# Designing a minibinder for a response regulator receiver protein

The target is a response regulator receiver protein from an unclassified Chelativorans.

Target sequence: MGRYGLGGSGRRETHSITARGDCRILVVAASPINRIVISRMIERIYLKTAAVSPEAALEAVATNRPALLIIDEGSYGDLDALLQAVADLRQSSATGFPRIVLIVEPSRLGNPGYDGIADAVIAKPIMPETLQPVVERLTRDPA

Starting binder: SLEEEKEILIEKLEELIKLDPEDKGEIEEVLQELKESAFTKRSAIQYRFAVPYWTESLIRKLRAQ

A model of the two together, with the target as the first chain:
């Protein structure tokens, strides 16, 4: 079982897992237009983002240790593997991070496979009125 | 029409590529996606959001010179 700095004494990072205002948001999308649109909507509420393709997502999560992961669902075979790997990371971590937002086709809303993994599920089209409040809520306080 | 909107978007993106060397690569990826993917009322919304961003970004760059 992997350890990712849980209670760690030698793996402290400058971007601490729970730092507010310095929250790191990672956007995962196969679609170039969706990477841009999501990133720019988040920047308009004064939050910092990085965006990657699905192939780089797991490495980016391990390296950047984001507080929020925004996944644009697409036709890629690794989505289930990515979600499982992130769920495993959250369970092995004392922090419960990253939190997860899924952006899906409307027909996939209510998919029970997201329960217990995604903190929010949003239907396409990607709109600031839908995305921005969810991002603000999930990056504000752990509750 | 949707087909007319797609052609206008292509022309706009091609103009932005010529004018904005810093964002050219990013815009080229989006242009290729626009040409190769189904263009629907729903997908059009994403492009309508992105084009003003690059236009505003370019204007800010030109004013800083």
């Amino acid at each position: 079982m992997g350890r990712y700095g849980l209670g760690g004494s030698g793996r402290r990072e400058t971007h601490s897992i729970t730092a507010r205002g310095d929250c790191r948001i990672l956007v995962v999308a196969a679609s170039p237009i969706n990477r841009i649109v999501i990133s720019r909507m988040i920047e308009r509420i004064y939050l910092k983002t990085a965006a990657v393709s699905p192939e780089a997502a797991l490495e980016a999560v391990a390296t950047n240790r984001p507080a929020l992961l925004i996944i644009d669902e697409g036709s890629y075979g690794d989505l289930d593997a990515l979600l499982q790997a992130v769920a495993d990371l959250r369970q092995s971590s004392a922090t419960g991070f990253p939190r997860i937002v899924l952006i899906v086709e409307p027909s996939r809303l209510g998919n029970p496979g997201y329960d217990g993994i995604a903190d929010a599920v949003i239907a396409k089209p990607i709109m600031p009125e839908t995305l921005q409040p969810v991002v603000e809520r999930l990056t504000r306080d752990p509750a | 029409s949707l087909e007319e909107e797609k052609e206008i978007l292509i022309e706009k993106l091609e103009e932005l590529i010529k004018l904005d060397p810093e964002d050219k690569g990013e815009i080229e990826e989006v242009l290729q996606e626009l040409k190769e993917s189904a263009f629907t009322k729903r997908s059009a919304i994403q492009y309508r959001f992105a084009v003003p961003y690059w236009t505003e970004s370019l204007i800010r760059k030109l004013r800083a010179q």

All structures and binding outcomes here are computational predictions rather than measurements.

## The faces of helices 2 and 3

Round 1 makes the replacements F49A and E56D. The binder's Phe49, in helix 3, rests against the target's Val37, Met41 and Arg44, while Glu56 has no lasting contact. Is the binder predicted to become less sticky? Yes, much less, so the starting design remains the reference. Neither new residue holds the target. Losing the ring's nonpolar surface is the likely cause, though E56D may contribute.

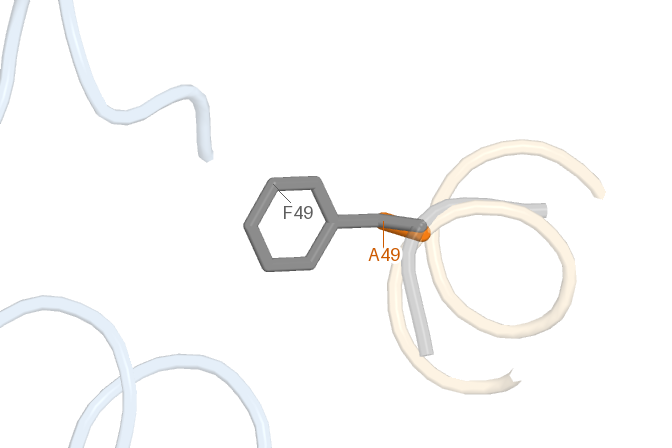
F49A with the old binder laid onto the new pose, the old side chain gray and the new one orange; target residues, blue in close-ups, are too distant to be drawn. The close-ups each come from a single predicted structure, whose polar contacts are dashed; the description keeps to bonds found in a majority of the models.

Round 2 tries V30A in helix 2, where valine meets the target's Pro32 and Ile33. Would this disrupt modelled binding? Yes, severely. Alanine reaches only Ile33, suggesting that valine's branches are needed to fill this nonpolar spot.

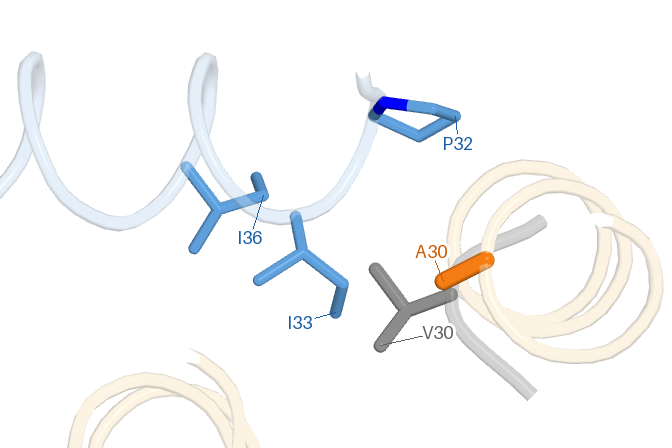
V30A beside target Pro32, Ile33 and Ile36.

Round 3 combines E33M and Q46F. The binder's Glu33 lies against target Ser31, Pro32 and Ile33, hydrogen bonding to Ser31 and the Ile33 backbone. Its Gln46 touches target Val37 and Ile126 and hydrogen bonds to the Ile126 backbone. Is the variant expected to bind more tightly than the reference? No, far more weakly, and no reliable pose emerges. Neither new side chain can reproduce those hydrogen bonds, and either loss could be responsible.

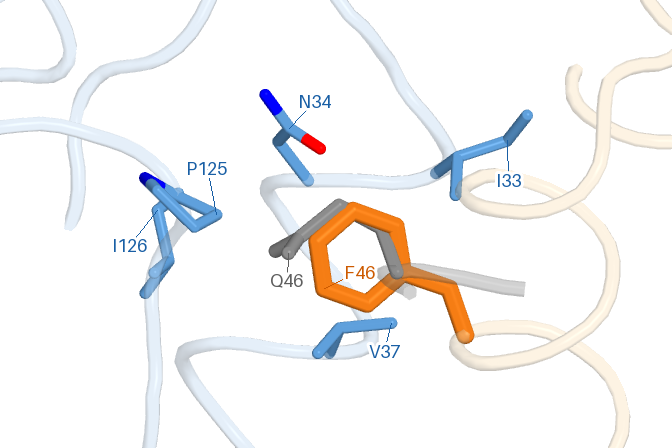
Q46F among target Ile33, Asn34, Val37, Pro125 and Ile126.

## Along helix 3

Round 4 makes F49Y, at the ring that contacts target Val37, Met41 and Arg44. Does it give better predicted affinity? Yes, and this variant becomes the reference. Tyr49 keeps Val37 and Met41 and touches Pro128 in place of Arg44. Tyrosine preserves the aromatic surface while adding a polar tip, which may suit the edge of a nonpolar patch.

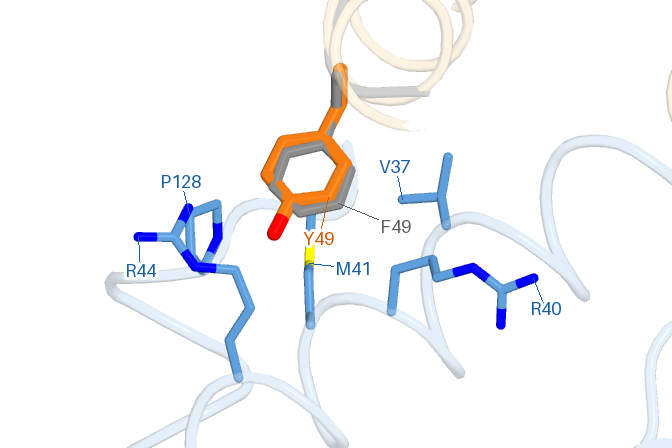
F49Y with target Val37, Arg40, Met41, Arg44 and Pro128.

Round 5 pairs Y49F with S57A. Tyr49 sits on target Val37, Met41 and Pro128, and Ser57 has no stable partner on the target. Does the binder become less sticky in the prediction? Yes, far less, and its placement is uncertain. Undoing round 4 probably costs something, but the starting design had a defined interface with Phe49, so S57A may also matter.

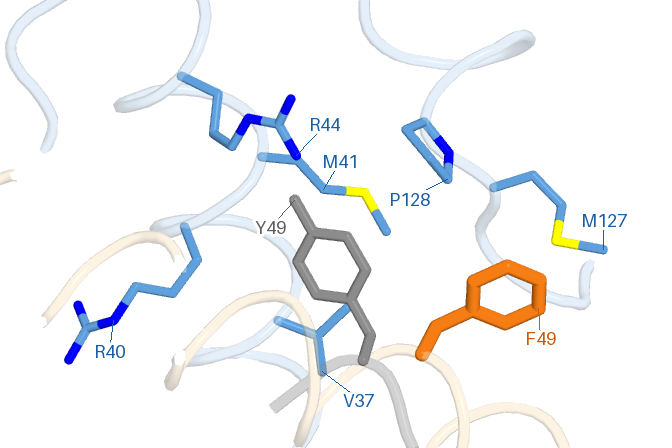
Y49F near target Val37, Met41, Arg44 and Pro128.

Round 6 introduces R42V and R60K. The binder's Arg42 forms a salt bridge with target Glu105 and leans on Pro106 and Pro125, while Arg60 makes no persistent contact. Would the pair disrupt computed binding? No, binding looks about the same, and the reference is kept. Val42 touches Lys124 and Pro125, and Lys60 stays unengaged. The salt bridge appears dispensable, perhaps because the new packing compensates.

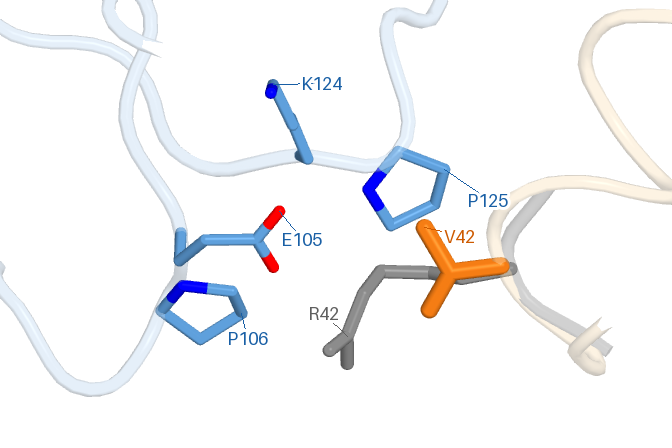
R42V beside target Glu105, Pro106, Lys124 and Pro125.

Round 7 brings together Y47F and Y49D. The binder's Tyr47 contacts target Ile33, and Tyr49 covers Val37, Met41 and Pro128. Is tighter binding predicted? No, it is much weaker, with no trustworthy pose. A short, charged aspartate is a poor match for a nonpolar patch, but Tyr47's missing hydroxyl could share the blame.

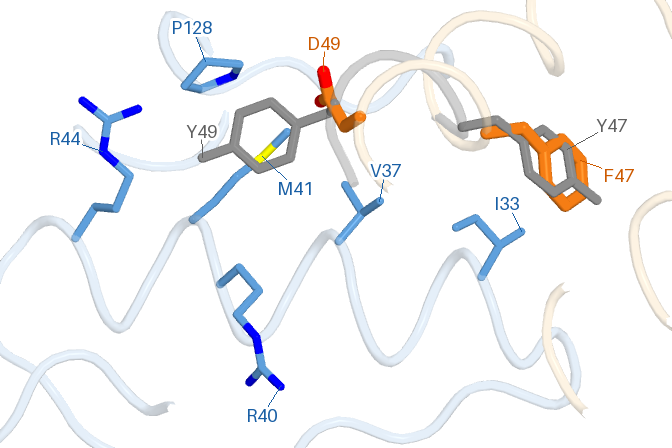
Y49D and Y47F laid onto the earlier pose, near target Ile33, Val37, Met41 and Pro128.

## The glutamates in and near helix 2

Round 8 tests E26L. The binder's Glu26 rests on target Ile36 and forms a salt bridge with Arg40. Does leucine give better modelled affinity? No, far poorer, and the binder has no dependable placement. Leucine could offer Ile36 a nonpolar surface but cannot pair with arginine, so the charge probably matters.

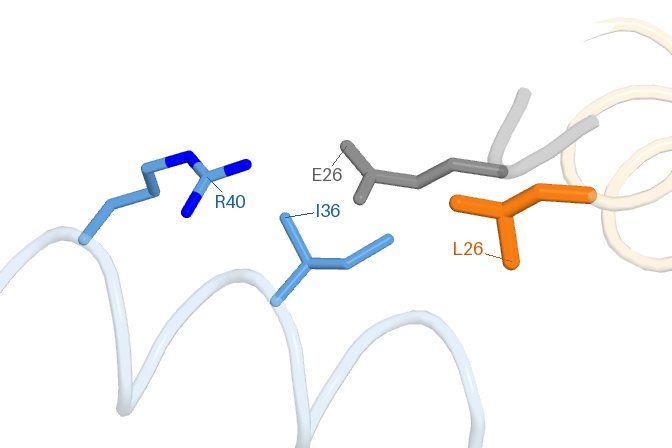
E26L laid onto the earlier pose, with target Ile36 and Arg40.

Round 9 combines E29L and I45F. The binder's Glu29 touches target Pro32 and forms a salt bridge with Arg35, while Ile45, in helix 3, meets Pro125. Is the variant computed to be less sticky? Yes, by a wide margin. Leu29 keeps only Pro32, and Phe45 contacts Met127 instead of Pro125. The binder's Glu33 also loses Pro32, and Gln46 loses both its packing and its hydrogen bond with Ile126. The missing salt bridge may hurt, and the bulky ring may displace its neighbors.

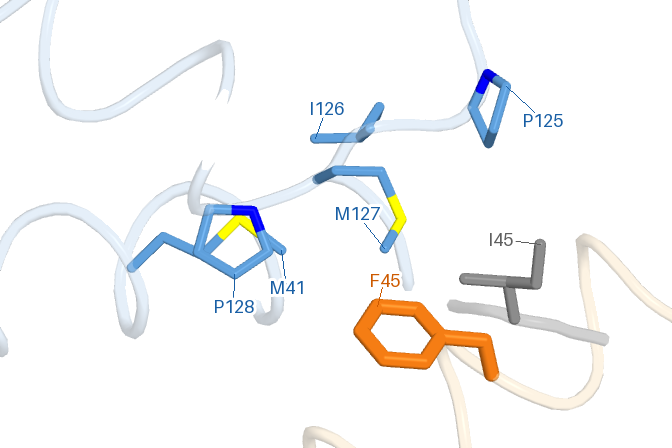
I45F among target Met41, Pro125, Ile126, Met127 and Pro128.

Round 10 makes E22I at a binder loop residue with no regular target contact. Would it disrupt predicted binding? No, binding looks essentially undisturbed, and the reference stays. Isoleucine finds no steady partner either, which probably explains the tolerance.

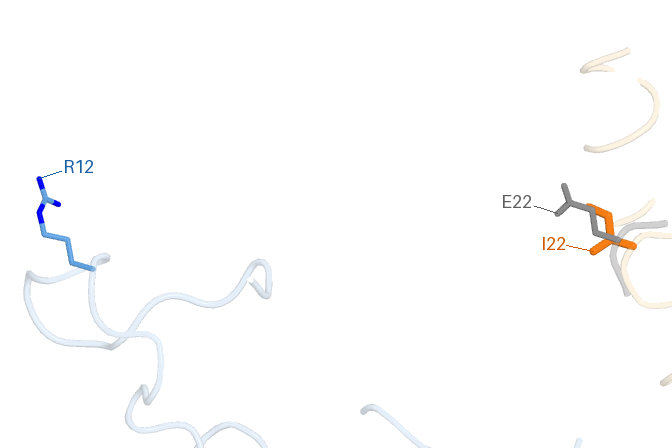
E22I with target Arg12.

Round 11 joins E29K to Y47F. Glu29 contacts target Pro32 and pairs with Arg35, and Tyr47 lies against target Ile33. Is this variant modelled to bind more tightly? No, far more weakly, without a convincing pose. Lysine would put a positive charge beside Arg35, turning attraction into repulsion, although Y47F cannot be excluded as a cause.

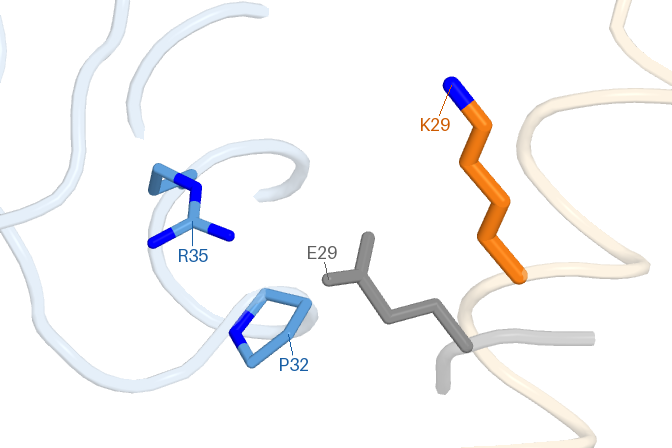
E29K facing target Pro32 and Arg35.

Round 12 tries E29I alone, again at the partner of target Pro32 and Arg35. Does it improve expected affinity? No, affinity is much poorer. Ile29 retains Pro32 but loses the salt bridge. Elsewhere, the binder's Asp23 gains a salt bridge with target Arg40, and Tyr49 loses Val37. This single replacement suggests that nonpolar packing cannot substitute for the acid at position 29.

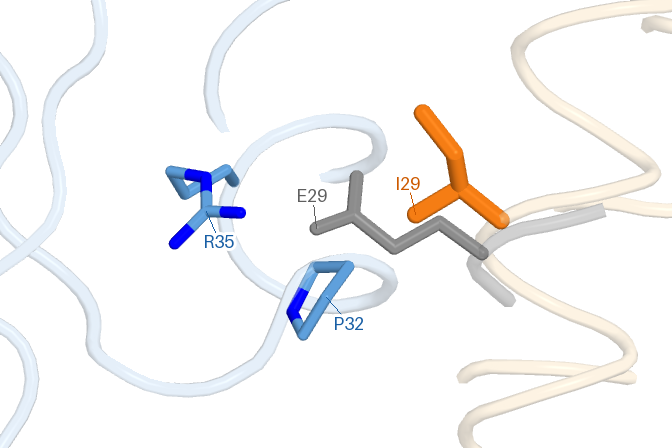
E29I beside target Pro32 and Arg35.

Round 13 makes E29L and Q46R. Glu29 engages target Pro32 and Arg35, while Gln46 touches Val37 and bonds to the Ile126 backbone. Does predicted stickiness fall? Yes, steeply, and the pose is unresolved. Removing the acid may be enough, judging by round 12, and a long, charged arginine may also fit poorly between Val37 and Ile126.

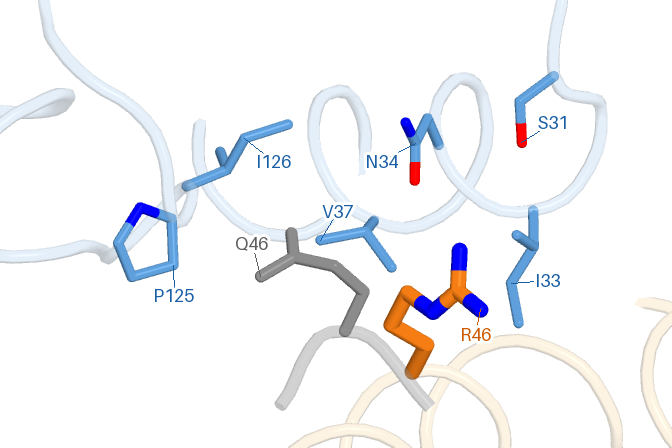
Q46R among target Ile33, Asn34, Val37, Pro125 and Ile126.

## The aromatic and polar side chains of helix 3

Round 14 tests W54V, where the binder's tryptophan lies on target Ile36. Would this disrupt computed binding? Yes, badly, leaving no credible pose. Valine is probably too small to reach Ile36, and the large ring may also help hold the binder's helices together.

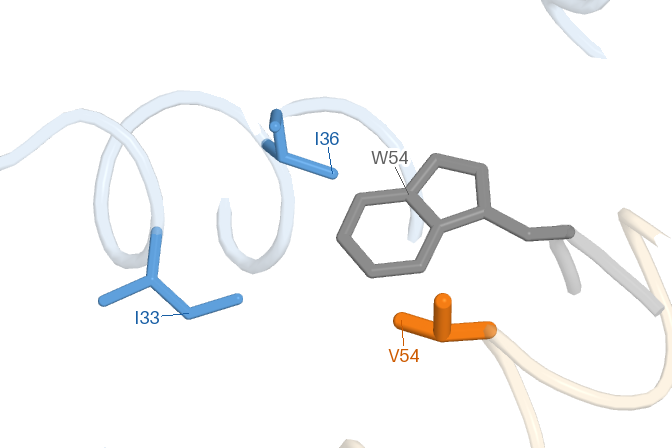
W54V laid onto the earlier pose, near target Ile33 and Ile36.

Round 15 makes Y47M at the tyrosine that meets target Ile33. Is the variant predicted to bind more tightly than the reference? No, much more weakly, and its position on the target is uncertain. Flexible methionine has neither the flat ring nor the hydroxyl, and either could be important.

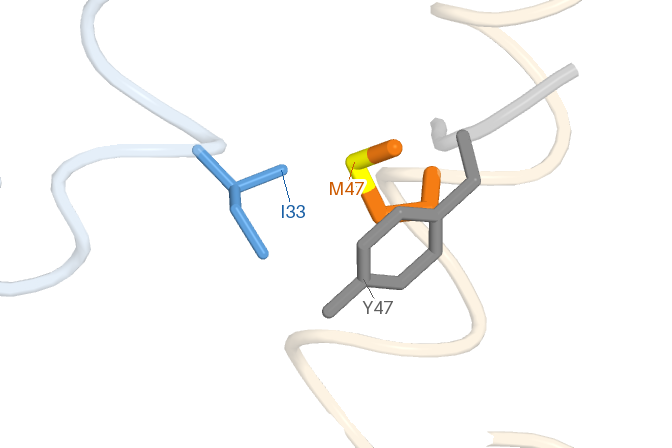
Y47M next to target Ile33.

Round 16 tries Q46M. Gln46 contacts target Val37 and Ile126, with a hydrogen bond to the latter's backbone. Does methionine give better modelled affinity? No, poorer, though the drop is smaller than in the earlier rounds involving this position. Met46 touches Asn34, Val37 and Ile126 but makes no hydrogen bond. The binder's Arg42 also loses target Pro106, and Tyr53 loses its hydrogen bond to target Arg40. Methionine seems to fill the space without anchoring the helix as glutamine does.

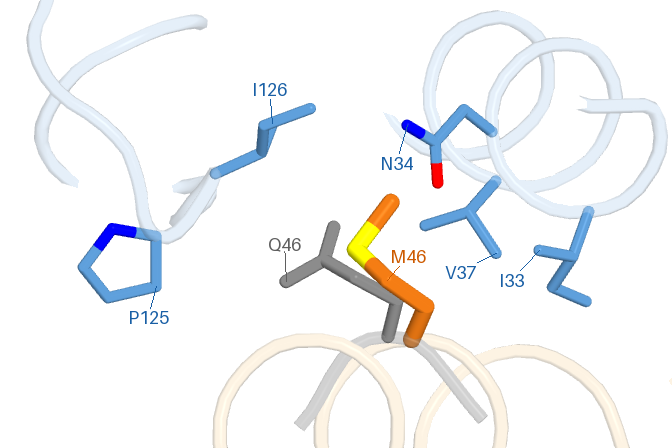
Q46M among target Ile33, Asn34, Val37, Pro125 and Ile126.

Round 17 pairs E22Q with Y47F. Glu22 has no lasting target contact, and Tyr47 rests on target Ile33. Is the binder expected to be less sticky? Yes, far less. Gln22 remains unengaged and Phe47 still touches Ile33, so the contacts do not explain the drop. Since position 22 tolerated isoleucine, the lost hydroxyl is the likelier cause, though Y47F is not tested alone.

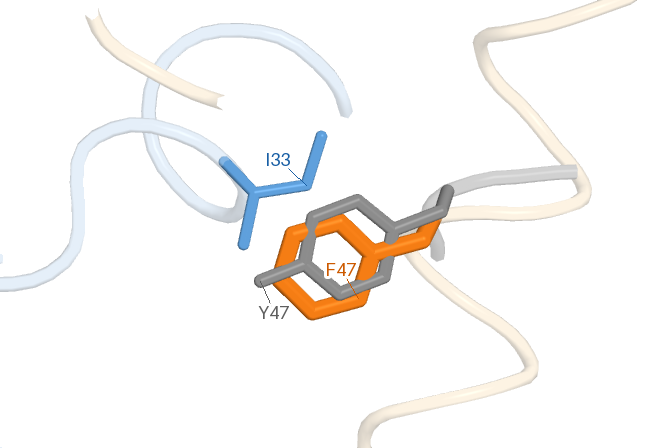
Y47F next to target Ile33.

Round 18 introduces R42Q and P52E. Arg42 forms a salt bridge with target Glu105 and touches Pro106 and Pro125, while Pro52 has no steady target contact. Would these replacements disrupt predicted binding? No, they enhance it, and the variant becomes the reference. Gln42 hydrogen bonds to Glu105 and lies against Lys124 and Pro125, while Glu52 makes no lasting contact. A neutral amide may sit more comfortably than arginine beside Lys124, and removing proline may steady helix 3. Neither replacement can be credited separately.

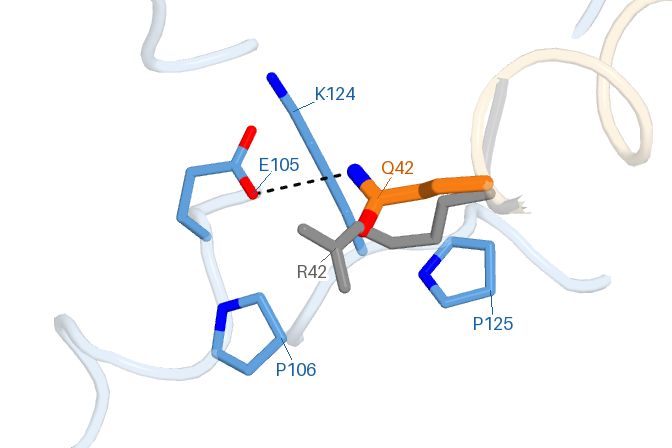
R42Q with target Glu105, Pro106, Lys124 and Pro125.

## The whole interface

The best design is the round 18 variant, which carries R42Q, F49Y and P52E and is predicted to bind better than the starting binder. In its confidently modelled interface, Tyr49 also hydrogen bonds to target Arg44, and Glu56 forms a salt bridge with that same arginine.

Final binder: SLEEEKEILIEKLEELIKLDPEDKGEIEEVLQELKESAFTKQSAIQYRYAVEYWTESLIRKLRAQ

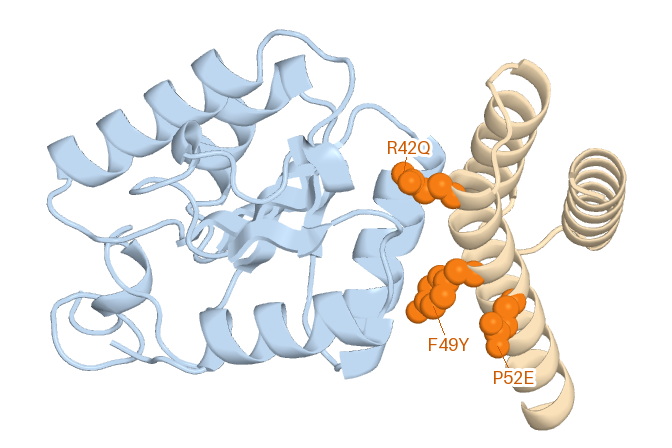
The final complex, with the target pale blue, the binder pale orange and the side chains that differ from the start as orange spheres.

On helix 2, the predictions favor acids at binder positions 26 and 29, facing target Arg40 and Arg35, and a valine at 30 against Pro32 and Ile33. On helix 3, they favor Tyr47 on target Ile33, Trp54 on Ile36, and Tyr49 across Val37, Met41 and Pro128. Position 46 does best with glutamine, which can bond to the target's Ile126 backbone. The binder's Glu33 and Ile45 also seem worth keeping, although each is changed only alongside another residue.

There appears to be more freedom at binder position 22 and at 42, which needs no positive charge; Gln42 together with Glu52 is the favored combination. The predictions argue against swapping the helix 2 acids for nonpolar or basic residues, shrinking the side chains that cover the target's nonpolar surface, and stripping polar groups from Gln46 or Tyr47, even when the packing survives.